A binder to this site on a UBC core domain-containing protein from Protostomia had to accommodate mixed chemistry: aromatic and aliphatic side chains, spread mostly over strands and loops, lay beside a run of acidic residues.

Target sequence: MATSSGGDSQEGWLFLVASGSGDGSVSWGLENEDDMDLRVWTGTIIGPPRTTYEGRIYNLRIECGDDYPQRPPNVWFITRINMKGIDHMGKVCSRDVPILCKWQNSYTMATLLRDLRRSMTLKENLKLPQPPEGSTY

Starting nanobody: QVQLQESGGGLVQPGGSLRLSCAASGSISGIIFMGWYRQAPGKQREPVAISLTEEKLLYAEPVKGRFTISRDNAQNKVYLQMNSLKPEDTAVYYCWLMDVEIFRNSWGQGTQVTVSS

This is the structural model for those sequences.
């Protein structure tokens, strides 16, 4: 069941229909609840401990095209991040993100966001210097 | 897998009314959106009315004030009351469901609505 409303713990994040992981590390919901296209979603990842991402809130834009789920969504970080596979505009490049490169129509939003969060803990990423917290593209 | 069964289409004169019904059956794993799309000859399928929840209802601009969507979550049914019908509403109307947890759309086979004088 979707539960959402603005909360004191996360300013400015409001979703009418939202879901997320049980441990709270990722979440997602419609970007515009009045848009009948239902194509654009906002995702959130909480940076994992023992990384330079720790505790930071990363907002993402996720766009499901006409061929979704047969084809993967397009994904952009809105919050600035230094991580392998993310280009200068914040777009997640499929070549460096296996879930997008080897997409299967059974994959879900939760799977995508968890995989991106796990990538933050990889040796190649976990100590990368990060842009100012909260800055955006 | 979810199956959708529509009913209630037909031929009606301008100004008339029709009520479409749709029942969903099968495996539903979580939160769902339900609604109606339509496709007129030579045009792309477009949304008509969408129920995100029983209380959050969206309408395409051409149908606002004339069409009313409602749903029965206990029975997984959705309805479209179409009033003040116009020839421009002529289309095949499709029941639609999206399972938000797995991001899967399901479609009915469609029911023809024809509005002609």
């Amino acid at each position: 069941m979707a539960t959402s409303s603005g909360g004191d713990s996360q300013e400015g994040w409001l979703f009418l229909v939202a879901s997320g992981s049980g441990d709270g590390s990722v979440s997602w919901g419609l970007e515009n609840e009045d848009d009948m296209d239902l194509r654009v979603w906002t995702g959130t990842i909480i940076g994992p401990p023992r990384t330079t991402y720790e505790g930071r809130i990363y907002n993402l834009r996720i766009e499901c095209g006409d061929d979704y789920p047969q084809r993967p969504p397009n994904v952009w970080f809105i919050t600035r991040i230094n991580m392998k596979g993310i280009d200068h505009m914040g777009k997640v490049c499929s070549r460096d993100v296996p879930i997008l490169c080897k997409w299967q129509n059974s994959y879900t939003m939760a799977t995508l966001l968890r995989d991106l969060r796990r990538s933050m803990t990889l040796k190649e990423n976990l100590k990368l210097p990060q842009p100012p917290e909260g800055s955006t593209y | 897998q979810v199956q959708l069964q529509e009913s209630g289409g037909g031929l009606v004169q301008p100004g008339g009314s029709l009520r479409l019904s749709c029942a969903a059956s099968g495996s539903i794993s979580g939160i769902i959106f339900m609604g109606w799309y339509r496709q007129a000859p030579g045009k792309q399928r477009e949304p008509v009315a969408i129920s995100l929840t029983e209380e959050k209802l969206l309408y395409a601009e051409p149908v606002k004030g004339r069409f009313t969507i409602s749903r029965d979550n206990a029975q997984n049914k959705v309805y479209l009351q179409m009033n003040s019908l116009k020839p421009e509403d002529t289309a095949v109307y499709y029941c639609w469901l999206m399972d938000v947890e797995i991001f899967r759309n399901s479609w009915g086979q469609g029911t023809q609505v024809t509005v002609s004088s």

All structures and binding outcomes described here were computed, and none was measured. Numbering ran sequentially along each chain, without an antibody scheme. Each candidate was made from, and compared with, the best design so far, termed the parent.

The first candidate carried I31L+F33Y in CDR1. Binder I31 had grazed target V17 and A18, while F33 lay against target V17, L30, L38 and W41. The pair was predicted to destabilize the complex, and no reliable binding geometry emerged. A hydroxyl may have been costly among these nonpolar groups, although the substitutions were not separated.

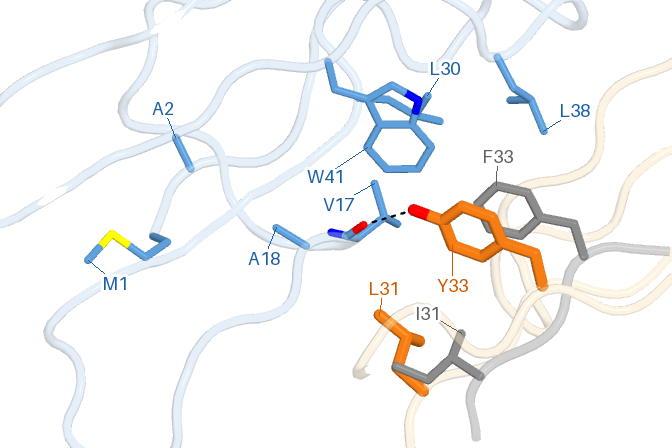
I31L+F33Y near target V17, A18, L30, L38 and W41, with old side chains in gray, new ones in orange and target residues in blue. In every panel, a dashed line is a polar contact in that particular model; the discussion ignores those that don't recur across predictions.

I32T altered a CDR1 residue with no persistent target contact. Predicted stability was essentially unchanged, and the parent was kept. Threonine also stayed clear of the target, which probably explained the indifference.

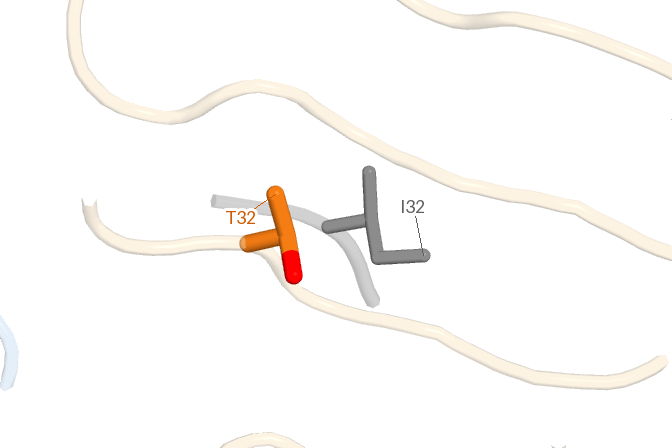
I32T, with no target residue near enough to be drawn.

In CDR2, K56Y replaced a lysine that rested against target E33 and formed a salt bridge with D34. The prediction was a less stable complex. The binder could not be placed with confidence, but losing a positive charge beside the acidic loop was a plausible cause.

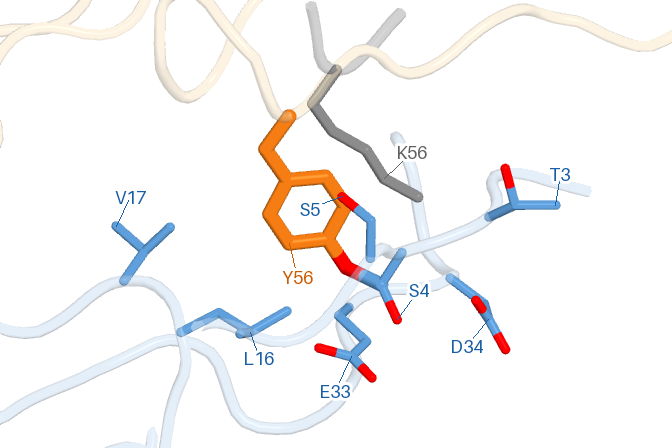
K56Y near target L16, V17, E33 and D34.

L58M+V100W changed a CDR2 leucine touching target E33, D34 and M36 and a CDR3 valine touching target W41. Together they were predicted to destabilize the complex, and the new contacts remained uncertain. Tryptophan may have been too bulky for the valine's place, though the more flexible methionine could also have contributed.

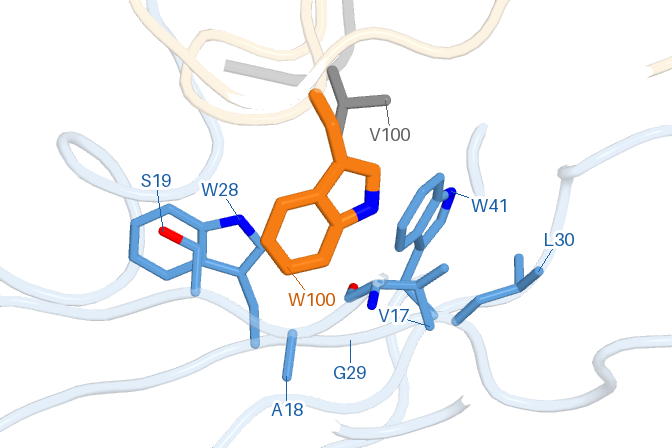
V100W near target V17, S19, W28 and W41.

I50M exchanged the CDR2 isoleucine lying against target M36 and L38. This substitution was predicted to stabilize the complex and was carried forward. Methionine met the same residues, so the contacts alone did not explain the gain; its unbranched chain perhaps fitted them more easily.

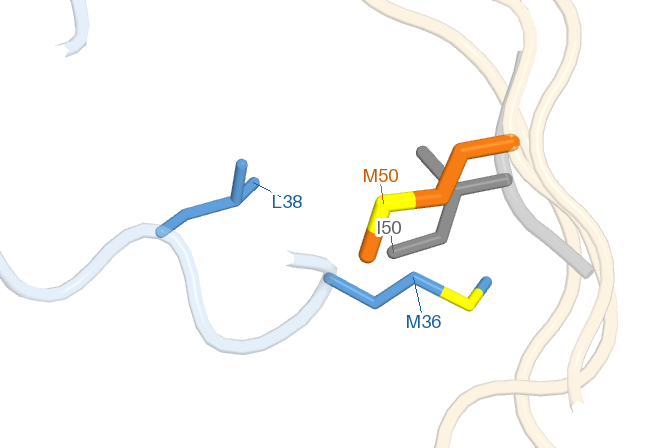
I50M beside target M36 and L38.

Y59W enlarged a CDR2 aromatic residue that only brushed target M36. It left predicted stability about the same and was not adopted. Tryptophan made equally marginal contact, suggesting that this position lay at the edge of the interface.

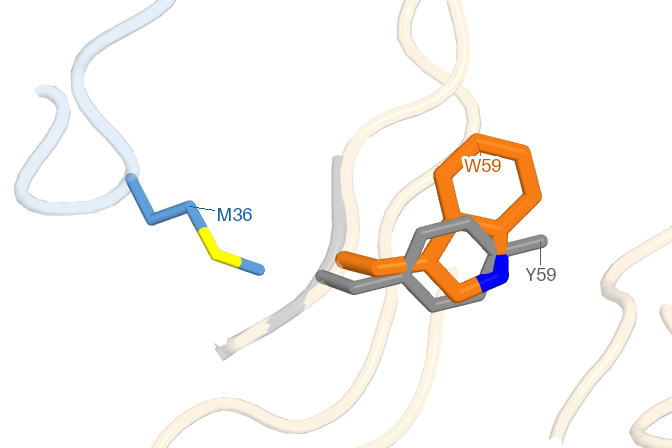
Y59W beside target M36.

The next candidate was L58A+V100D. In the parent, L58 contacted target D34 and M36, while V100 touched target W41 and hydrogen-bonded through its backbone to target W28. Strong destabilization was predicted, with no dependable model of the complex. Both the loss of nonpolar surface and the cost of stripping water from a carboxylate were possible causes.

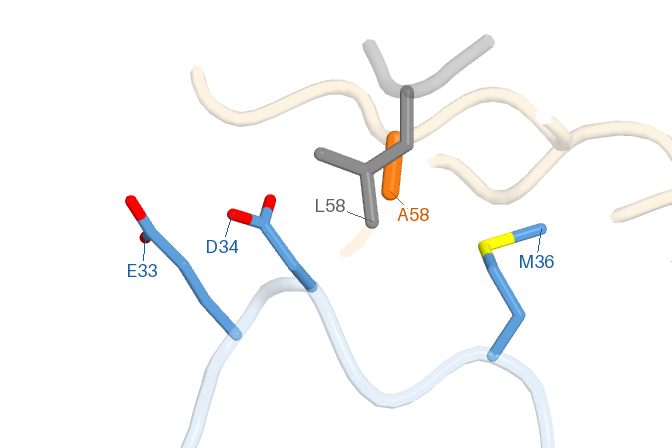
L58A near target E33, D34 and M36.

F33L+F103W altered phenylalanines in CDR1 and CDR3. Binder F33 had touched target L30 and W41, and F103 had met target W41, C64, Y68 and M109. The combination was predicted to stabilize the complex greatly and became the parent. L33 settled against target V17 and L38, and W103 against target W41, C64, Y68 and P69. Elsewhere, binder I31 reached target S19, while binder M50 lost contact with target L38. Leucine may have suited the aliphatic patch and the broader indole the aromatic cluster, but neither could be credited alone.

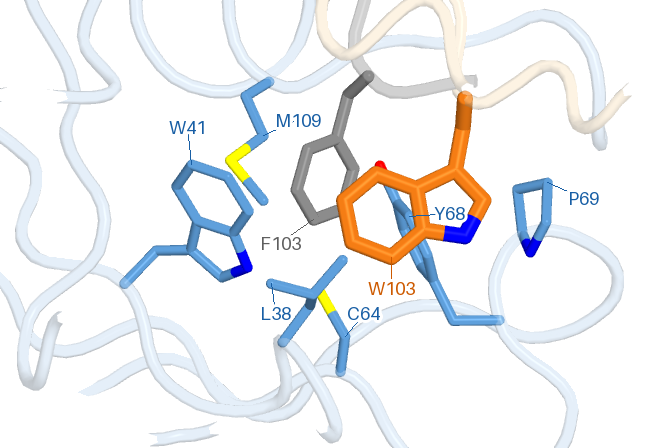
F103W among target W41, C64, Y68, P69 and M109.

Within CDR3, M98F+I102L replaced a methionine contacting target L38 and an isoleucine skimming target T108. A large stabilization was predicted, and both substitutions were retained. F98 lay against target W41, whereas L102 remained peripheral. Binder V100 gained contact with target S19 and a backbone hydrogen bond to target W28, which binder W103 now also touched. Binder I31 and L58 parted from target S19 and E33, respectively, and binder E101 lost a hydrogen bond to S19. Better aromatic packing around W41 was a likely explanation, although the individual contributions were unresolved.

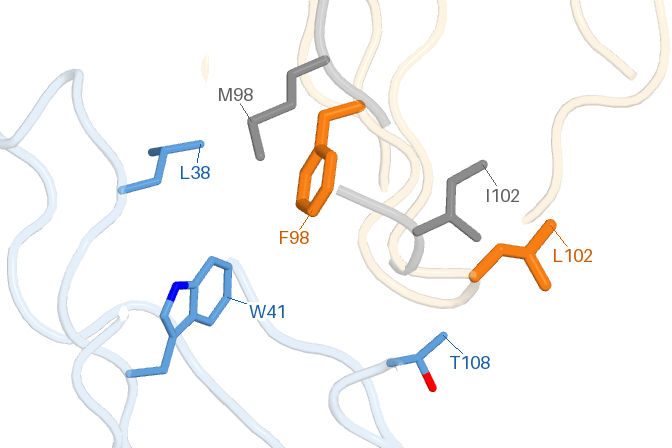
M98F+I102L near target L38, W41 and T108.

L52D introduced an acid where a CDR2 leucine had met target V17 and E33. It was predicted to destabilize the complex severely, and the binder's placement became unreliable. Aspartate probably sacrificed nonpolar contact with the valine while repelling the glutamate.

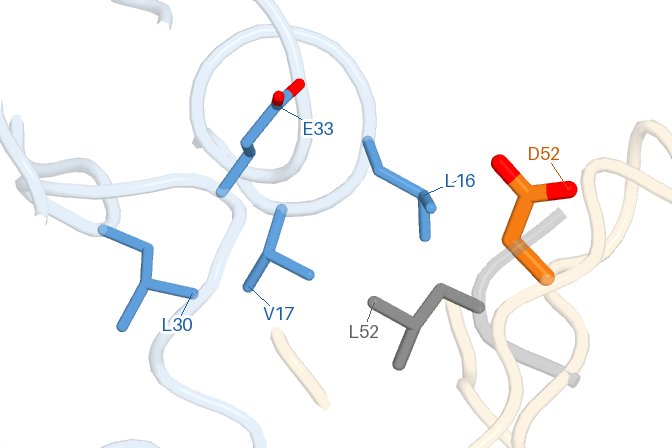
L52D near target L16, V17, L30 and E33.

L58Y put an aromatic ring in place of the leucine adjoining target D34 and M36. The complex was predicted to be much less stable. No trustworthy contacts were obtained, but the rigid, larger tyrosine may have fitted this loop poorly. Because it stood alone, the substitution showed that position 58 was itself sensitive.

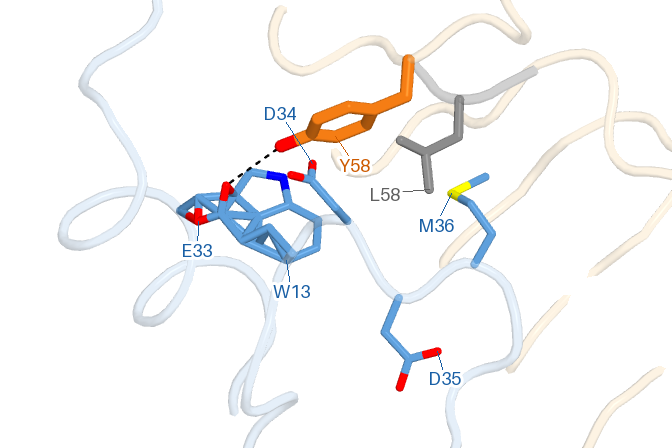
L58Y beside target E33, D34, D35 and M36.

M50I+W103L restored the starting isoleucine and shrank the CDR3 tryptophan. Binder M50 had touched target M36, while W103 had contacted target W28, W41, T108 and M109 and hydrogen-bonded to Y68. The pair was predicted to destabilize the complex markedly. I50 still met M36, but L103 touched only W41, Y68 and M109, without the hydrogen bond. New contacts from binder F98 to target L38, and from binder R104 to target P69 and N105, evidently did not compensate. Losing the indole's broad face and NH donor probably mattered, as might reversing the earlier gain at position 50.

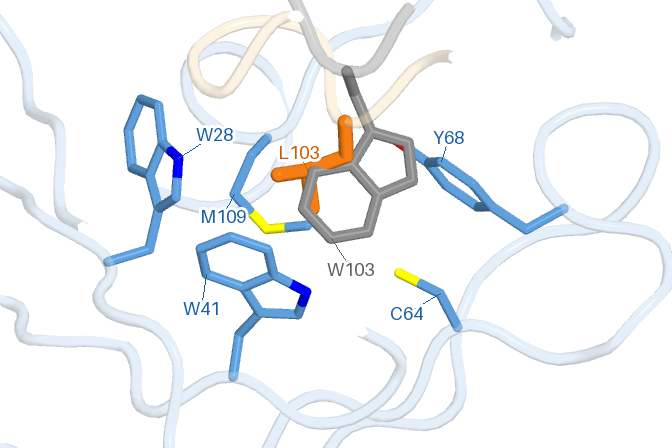
W103L near target W28, W41, Y68 and M109, with the old binder laid onto the new pose.

E101T replaced a CDR3 glutamate in glancing contact with target S19, G20 and W28. The predicted effect was neutral, so the parent stood. Threonine hydrogen-bonded to S19 and binder L58 regained target E33, but binder V100 lost its contact with S19, perhaps offsetting those gains.

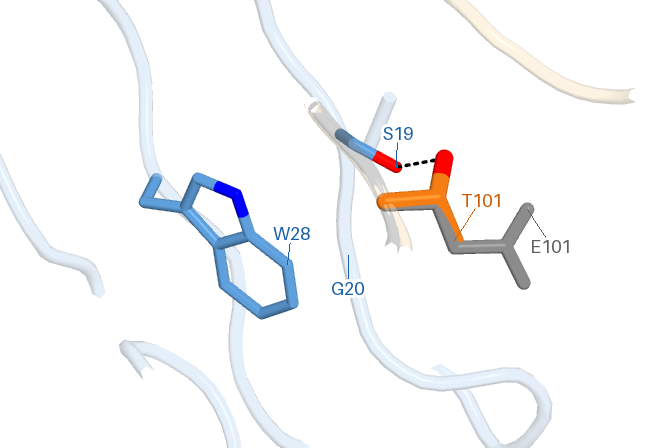
E101T near target S19, G20 and W28.

L33E+L58V changed the leucine facing target V17 and L38 and the one facing target D34 and M36. The prediction was pronounced destabilization, without a well-defined binding mode. A charge in the aliphatic patch was probably unfavorable, and the shorter valine may also have covered the loop less well.

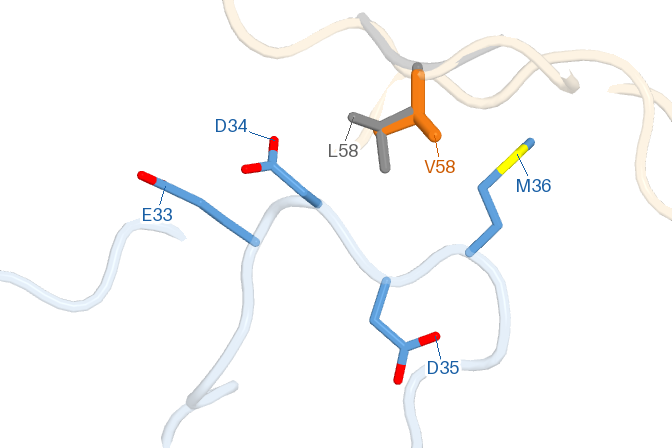
L58V near target E33, D34 and M36, with the variant laid onto the parent's pose.

In I31W+K56N, the outgoing isoleucine had scarcely reached target A18, and the lysine had touched target L16 and E33 while pairing with D34. This candidate was predicted to destabilize the complex strongly. The binder shifted, with W31 spreading over target V17, A18, S19, G29 and W41, and N56 touching V17 without a salt bridge. Binder F98 and W103 gained contacts, but binder L33, L52 and L58 lost target V17, E33 and D34, respectively. The added bulk, the missing charge or both may have loosened CDR2 from the acidic loop.

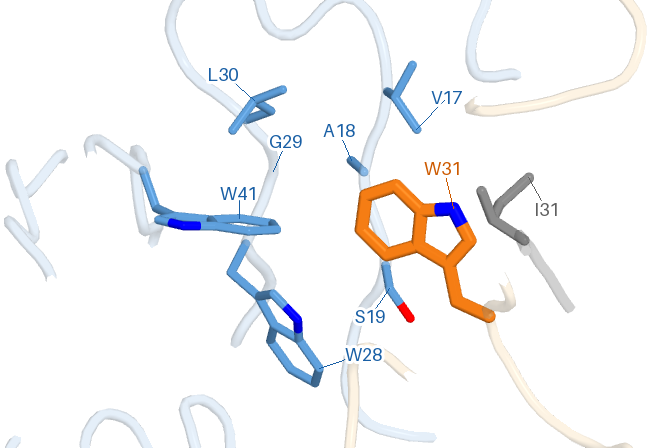
I31W near target V17, A18, S19, G29 and W41.

L33Y replaced the CDR1 leucine lying against target V17 and L38. Destabilization was predicted, and the parent was kept. Tyrosine contacted target L16, L38 and W41, but binder K56 lost target L16, and binder V100 lost target V17 and S19. The ring seemed to be accommodated at its neighbors' expense.

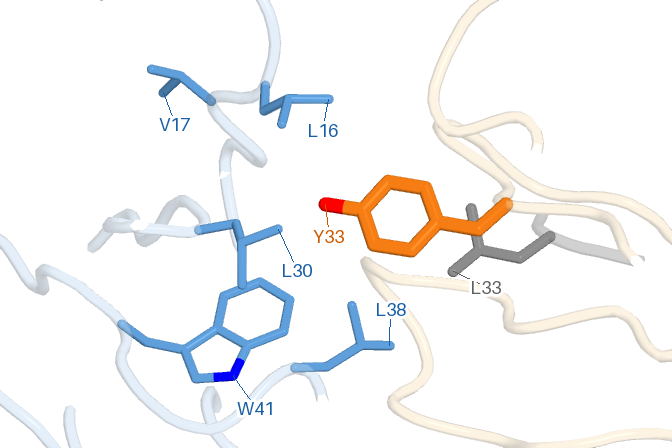
L33Y among target L16, V17, L38 and W41.

The best design overall carried F33L+I50M+M98F+I102L+F103W. Its interface was modelled with confidence, and its substitutions were predicted to stabilize the complex greatly relative to the start.

Final nanobody: QVQLQESGGGLVQPGGSLRLSCAASGSISGIILMGWYRQAPGKQREPVAMSLTEEKLLYAEPVKGRFTISRDNAQNKVYLQMNSLKPEDTAVYYCWLFDVELWRNSWGQGTQVTVSS

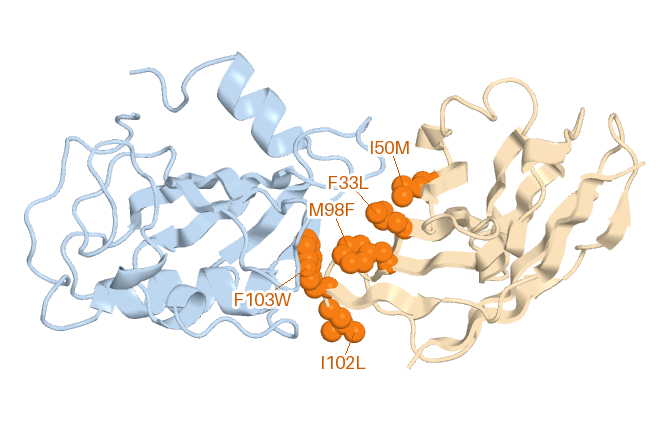
The final complex, with the target in pale blue, the binder in pale orange and side chains differing from the start as orange spheres.

The predictions favored a binder that presented aromatic CDR3 side chains, F98 and W103, to the region around target W41, with W103 also hydrogen-bonding to target Y68 and a compact V100 offering its backbone to target W28. They favored nonaromatic hydrophobic residues at binder positions 33, 50, 52 and 58, covering target V17, M36 and L38, and a positive K56 opposite target D34. Binder P47 and W96 also made contact but were never varied, while the substitutions tried at 32, 59 and 101 offered little. The clearest things to avoid were an acid at 52 and tyrosine at 33, 56 or 58. Paired substitutions argued, less decisively, against acids at 33 or 100, tryptophan at 31 or 100, and smaller side chains at 58 or 103.